# Redesigning a minibinder for yeast IRA2

The target is the Ras-GAP domain of Saccharomyces cerevisiae IRA2: NATHIVVAQLIKNEIEKSSRPTDILRRNSCATRSLSMLARSKGNEYLIRTLQPLLKKIIQNRDFFEIEKLKPEDSDAERQIELFVKYMNELLESISNSVSYFPPPLFYICQNIYKVACEKFPDHAIIAAGSFVFLRFFCPALVSPDSENIIDISHLSEKRTFISLAKVIQNIANGSENFSRWPALCSQKDFLKECSDRIFRFLAEL

The starting binder has 90 residues: LSLKEGKSKDDAIAEYEKIKEDYEKVIDSNDSDKIREVALKIAKFFENFDDKTAKLIRNATRAVTTLFDKKLLLEILFLQAENAIEEAKQ

Modelled complex:
């Protein structure tokens, strides 16, 4: 009942110490580790509901990809790009549809981060909120879904596929428009912009 | 976080180690009174420190209301104590 209020205050103190807007919630500090613990405790059921069906579908279909290592000329590139686009669309649709059951304690934290960041770094407040929601909540569940108690993983290909999704989401949530890390996605600039719009629209609805 | 003037670094470390031992026994239990007892020991441990975070943590134990929430709060308080002692060792 009261634990998220304590964490909110720890995070407020952390944000007030930040000298640069790009440093907000980016370090693995005591405050951000506490935030991650709260998110893990209060958000596990929500993450299962939102993510597990998609992750199961990928595993069952064996639709594996590792998009960062692809070059556009690779013989397998078209197939992996198609799968990436398909599953990123499904992932962002599931996330977008989840606002109505977003955990109330984490909703409070997100709004508190936005409010505090807005006072000190108004142009970066939405990115600060995104740091919590994506870097500290959604992305860990994709990167280590077994450790985050979302779904069991049995093969490295499964982990690599989920990490591929998480890294692109991380880049978008950081506010970056630079996708040079993913040469295979050079043909997907319009799709990536759509993904960015969807991610920031979701953050705005919170 | 730095130790208050007149507080022994070795005494604070010894206090932390006792808390760590008690925490490890209690954290997986359903014993609400023992969880609260360790949380109060952490609050007392932060009397060795004089900053905004220490004041927050000393006041936080009044917020314990349910078993699940008490356990999460204790985990967070212990993380703060662990960080404080690591900083003091530097």
């Amino acid at each position: 009942n009261a634990t998220h209020i304590v964490v909110a205050q720890l995070i407020k103190n952390e944000i007030e110490k930040s000298s640069r807007p790009t440093d907000i919630l980016r370090r693995n500090s005591c405050a951000t580790r506490s935030l991650s613990m709260l998110a893990r405790s209060k958000g596990n059921e929500y993450l299962i509901r939102t993510l597990q069906p998609l992750l199961k579908k990928i595993i069952q279909n064996r639709d594996f990809f590792e998009i960062e290592k692809l070059k556009p000329e690779d013989s397998d590139a078209e197939r992996q790009i198609e799968l990436f686009v398909k599953y990123m669309n499904e992932l962002l649709e599931s996330i977008s549809n989840s606002v109505s059951y977003f955990p109330p304690p984490l909703f409070y934290i997100c709004q508190n981060i936005y409010k505090v960041a807005c006072e000190k770094f108004p142009d970066h407040a939405i990115i600060a909120a995104g740091s919590f929601v994506f870097l500290r909540f959604f992305c860990p569940a994709l990167v280590s879904p077994d450790s985050e108690n979302i779904i069991d993983i049995s093969h490295l290909s499964e982990k690599r596929t989920f990490i591929s999704l998480a890294k692109v989401i991380q880049n978008i949530a950081n506010g970056s428009e630079n996708f040079s890390r993913w040469p295979a996605l050079c043909s997907q600039k319009d799709f990536l912009k759509e993904c960015s719009d969807r991610i920031f629209r979701f953050l705005a609805e919170l | 976080l730095s130790l208050k003037e007149g507080k022994s670094k070795d005494d604070a470390i010894a206090e932390y180690e006792k808390i760590k031992e008690d925490y490890e026994k209690v954290i997986d239990s359903n014993d609400s009174d023992k969880i609260r007892e360790v949380a109060l020991k952490i609050a007392k441990f932060f009397e060795n420190f004089d900053d905004k975070t220490a004041k927050l943590i000393r006041n936080a134990t009044r917020a314990v209301t349910t078993l699940f929430d008490k356990k999460l709060l204790l985990e967070i308080l212990f993380l703060q104590a662990e960080n404080a002692i690591e900083e003091a060792k530097q």

The site spans two mostly helical stretches of the target, N1 to K17 and C30 to K42. The binder initially lays helix 4 across both, while helix 3 meets the first. Nothing here is measured: all structures and effects on binding are computed.

## Trial 1

Problem: Binder I57, in helix 3, has no stable target contact, and F68, in helix 4, grazes target S41 and K42. What do I57N and F68K do?

Solution: Predicted affinity is far higher, and both substitutions are kept. K68 hydrogen-bonds to the backbone of target S41, and N57 brushes target V6. Polar side chains may suit these peripheral positions, though their contributions cannot be separated.

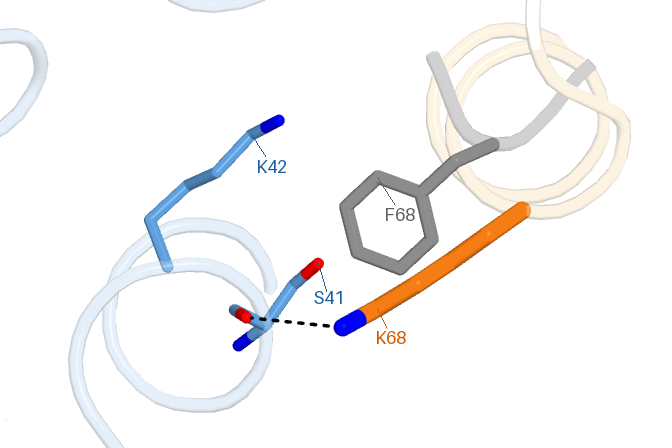
F68K beside target S41 and K42, with the old side chain gray, the new one orange and target residues blue. Each close-up shows one of several predicted models, with close polar atoms joined by dashes; the text goes by what most predictions agree on, which may be fewer bonds.

## Trial 2

Problem: Neither binder S29, in a loop, nor A39, in helix 2, engages the target. How do S29T and A39S fare?

Solution: The ranking hardly moves, and neither is kept. Both positions remain out of contact, which probably explains why.

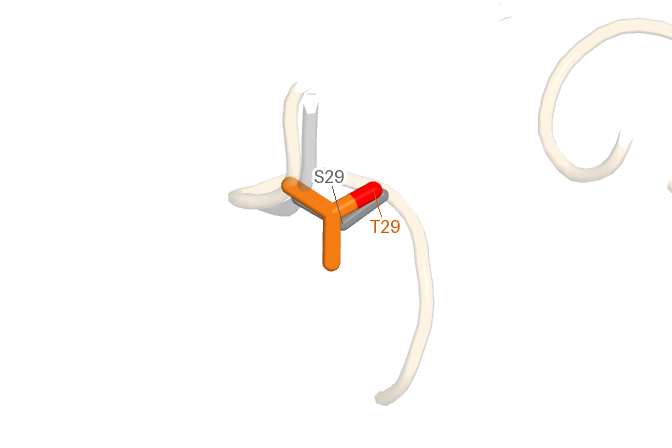
S29T, with no target residue close enough to draw.

## Trial 3

Problem: In binder helix 4, E75 rests against target M37, while F78 has no lasting contact. What follows from E75R and F78H?

Solution: The pair ranks slightly better and is carried forward. R75 still lies against target M37 and H78 finds no partner, so the contacts leave this small gain unexplained.

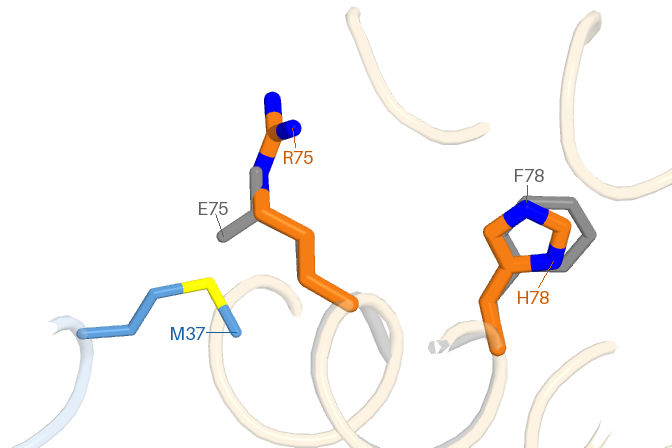
E75R and F78H, shown with target M37.

## Trial 4

Problem: Binder K18, in helix 1, and loop residue S29 lie off the interface. Do K18S and S29T matter?

Solution: Predicted affinity is about the same, and both are set aside. Neither new side chain reaches the target.

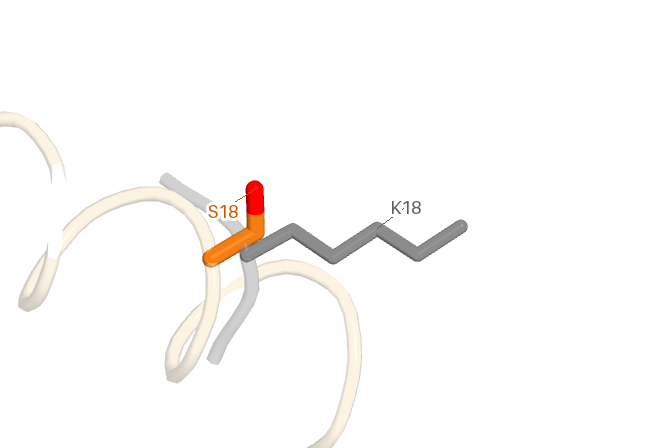
K18S, with no target residue in drawing range.

## Trial 5

Problem: In binder helix 3, L56 touches target Q9 and N57 grazes V6. In helix 4, K68 bonds to the target's S41 backbone and L73 covers its T3 and V6. What happens with L56N, N57I, K68Q and L73Y?

Solution: The variant ranks far worse and is dropped. It cannot be placed reliably on the target, so its contacts are unknown. Exchanging two interface leucines for a polar amide and a bulky ring plausibly spoils the fit, but any of the four could be responsible.

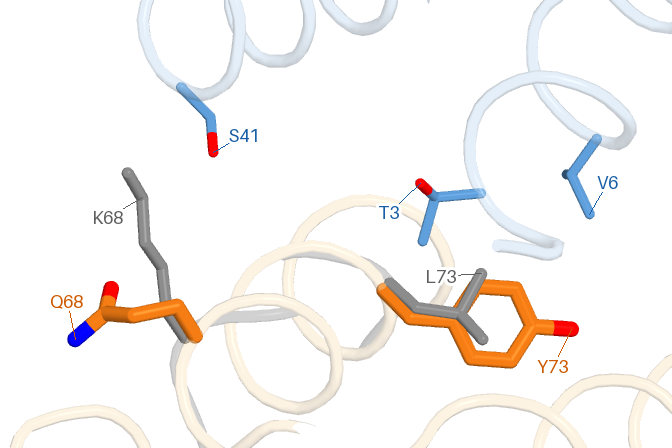
L73Y and K68Q, with target T3, V6 and S41.

## Trial 6

Problem: Binder E24, in helix 1, is off the interface. K52, in helix 3, starts out meeting target N13 and E16 but has no stable contact in the best design so far. What do E24D and K52D change?

Solution: The calculation is essentially indifferent, and neither is kept. Neither aspartate engages the target, and the tolerated charge reversal suggests that K52's original salt bridge is dispensable.

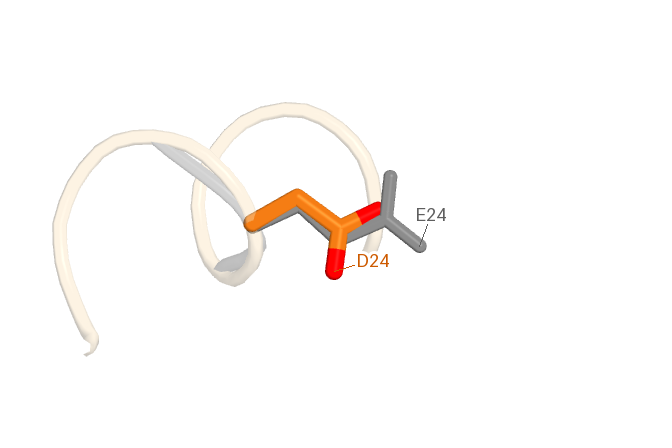
E24D, with no target residue near enough to show.

## Trial 7

Problem: In binder helix 4, I76 sits against target S34, and E87 forms a salt bridge with target K17. How do I76Q and E87K compare?

Solution: They are strongly disfavored by the calculation and discarded. No trustworthy binding arrangement emerges. Glutamine may be costly to bury among nearby nonpolar side chains, and lysine may repel target K17.

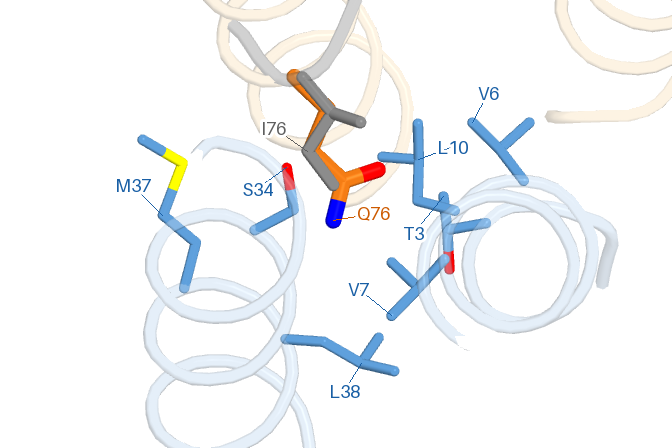
I76Q among target T3, V6, V7, L10, S34, M37 and L38.

## Trial 8

Problem: Binder A60, in helix 3, touches target A2, while loop residue T65 has no partner. In helix 4, R75 and N83 meet target M37 and C30, respectively. What comes of A60L, T65Q, R75E and N83W?

Solution: The set is expected to hurt greatly and is rejected. The binder's placement becomes uncertain. Larger side chains at 60 and 83 might crowd the target, though neither is tested alone.

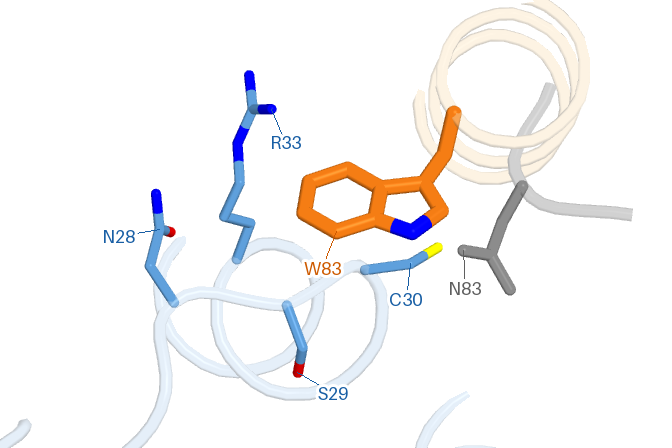
N83W beside target N28, S29, C30 and R33.

## Trial 9

Problem: Binder I76 and Q80, a turn apart in helix 4, contact target S34 and L10, respectively. What is the effect of I76F and Q80M?

Solution: Predicted affinity is far lower, so both are dropped. The modelled complex is too uncertain to interpret. Together with trial 7, this hints that position 76 needs isoleucine's shape as well as its nonpolar character, although each trial includes another substitution.

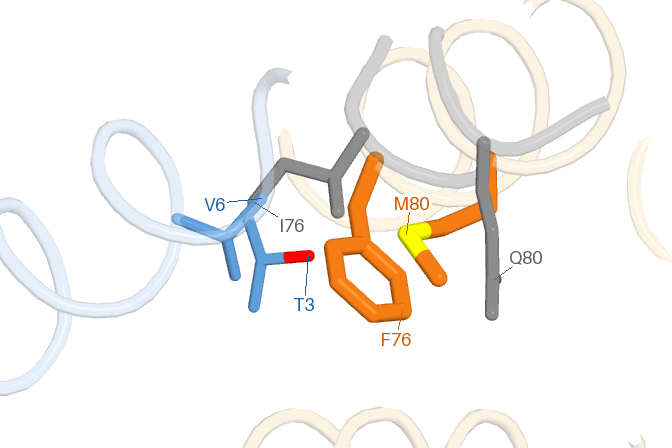
I76F and Q80M with target T3 and V6, the old binder overlaid on the new pose.

## Trial 10

Problem: Binder N57 skims target V6, and L73 leans on target T3 and V6. What do N57L and L73Q bring?

Solution: The pair underperforms in silico and is not kept. L57 now presses against target V6 and Q73 hydrogen-bonds to T3, but binder L72 loses target L38. The new bond may not repay the cost of removing water from an amide.

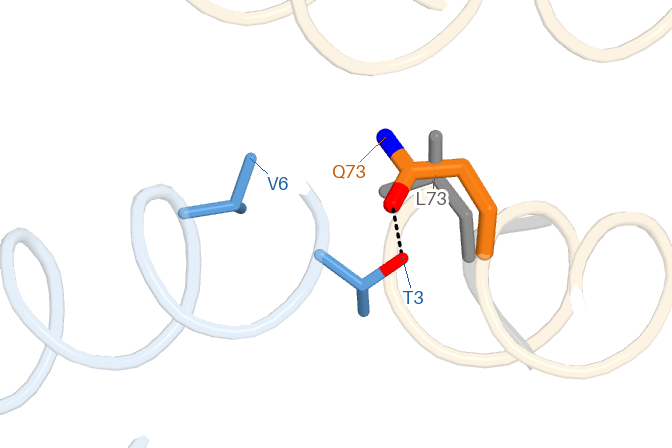
L73Q next to target T3 and V6.

## Trial 11

Problem: Binder A63, in helix 3, just reaches target A2, and K68 bonds to the target's S41 backbone. Where do A63S and K68Y rank?

Solution: They rank worse and are left behind. S63 keeps the faint contact, while Y68 lies against target S41 and hydrogen-bonds to it. Binder L72 again loses target L38, so the rigid ring may disturb neighboring packing, though S63 could also contribute.

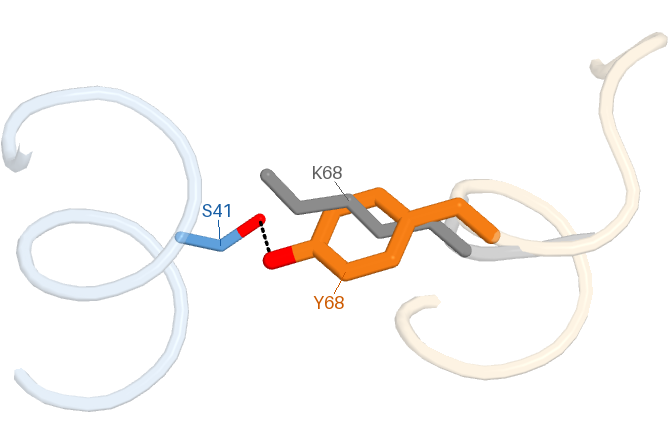
K68Y alongside target S41.

## Trial 12

Problem: Binder N57 and A63 lightly touch target V6 and A2, respectively. What if N57I accompanies A63S?

Solution: The calculation disfavors the pair, and neither stays. I57 has no stable contact, and S63 grazes target N1 and A2. Binder K68 loses its bond to the target's S41 backbone, suggesting that helix 3 influences how helix 4 sits.

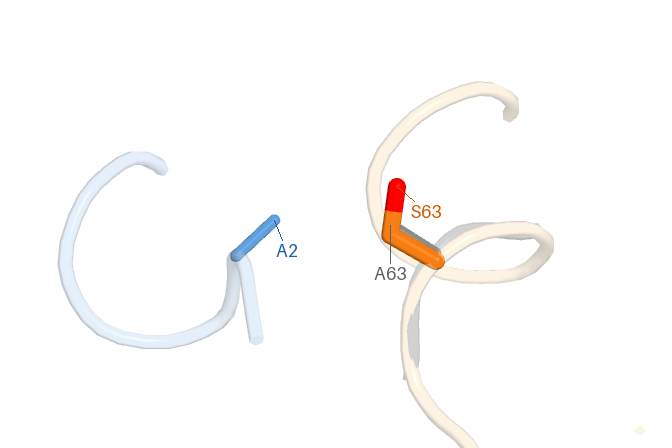
A63S near target A2.

## Trial 13

Problem: Binder A60 rests on target A2, and T65 has no lasting contact. How does the design respond to A60T and T65H?

Solution: It roughly ties with the best design so far, which stands. T60 touches target A2 and V6, while H65 stays free. Contacts shift elsewhere, with binder L73 losing target V6, so gains and losses may cancel.

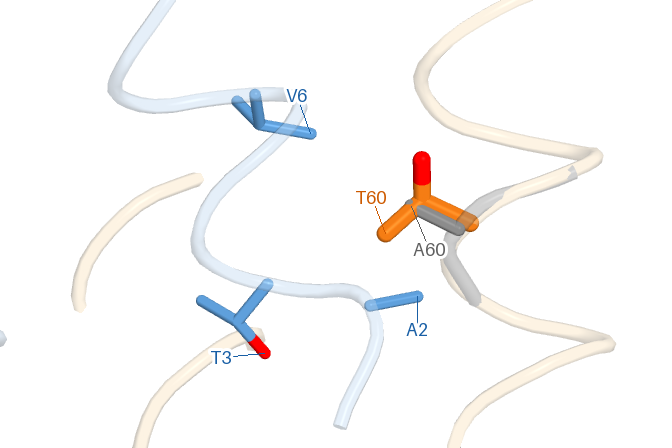
A60T with target A2, T3 and V6.

## Trial 14

Problem: Binder Y16, E21 and E24, in helix 1, and T61, in helix 3, all lack stable target contacts. What results from Y16K, E21K, E24D and T61S?

Solution: This variant outperforms the best design so far in silico, and all four are kept. None engages the target, although binder L79 gains target C30 and R75 loses M37. The contacts do not explain the gain, which might reflect the binder's overall charge or fold.

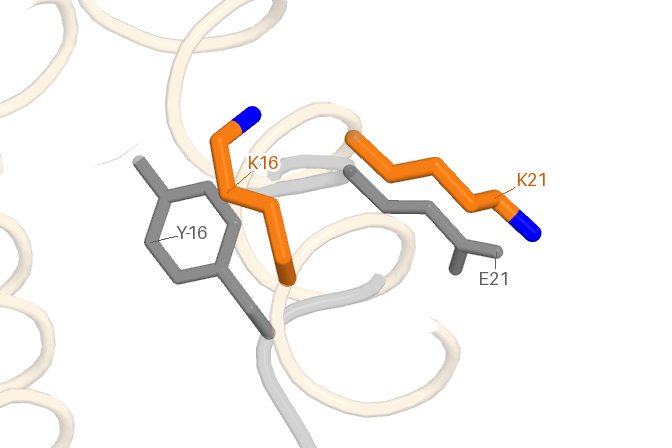
Y16K and E21K, with no target residue close enough to appear.

## Trial 15

Problem: Binder N57 brushes target V6, and L72, in helix 4, nestles among target T3, M37, L38 and S41. What do N57I and L72S do?

Solution: The design ranks far worse, without a dependable placement, and is discarded. N57I accompanies a milder loss in trial 12, so the likelier cause is small, polar serine leaving a largely nonpolar pocket unfilled.

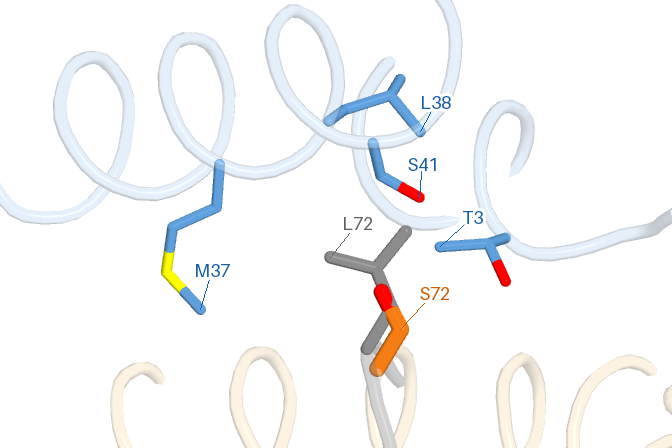
L72S amid target T3, M37, L38 and S41.

## What this target wants

The best design overall comes from trial 14 and carries Y16K, E21K, E24D, I57N, T61S, F68K, E75R and F78H: LSLKEGKSKDDAIAEKEKIKKDYDKVIDSNDSDKIREVALKIAKFFENFDDKTAKLNRNASRAVTTLKDKKLLLRILHLQAENAIEEAKQ

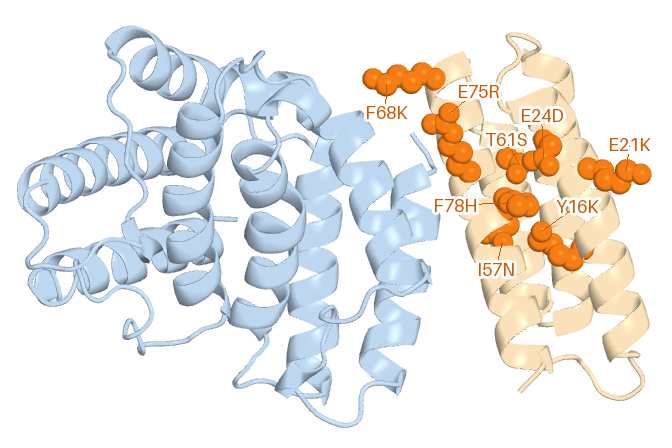
The final complex, with the target pale blue, the binder pale orange and side chains that differ from the start as orange spheres.

This design ranks far better than the start, and its interface is predicted with moderate confidence. Every trial combines substitutions, so preferences at single positions are inferences.

Binder helix 4 carries most of the interface. The predictions favor aliphatic side chains along its center: L72 among target T3, M37, L38 and S41, L73 on target T3, and I76 on target S34. Binder L79, Q80 and N83 extend this surface around target C30, while L56 in helix 3 covers target V6 and Q9.

At the edges, the predictions favor polar binder residues: asparagine at 57, lysine at 68 for the target's S41 backbone, and glutamate at 87 opposite target K17. Binder D69 pairs with target K42 but is never varied.

The calculation disfavors designs that put polar side chains at binder positions 72, 73 or 76, aromatic rings at 68, 73, 76 or 83, or leucine or isoleucine at 57.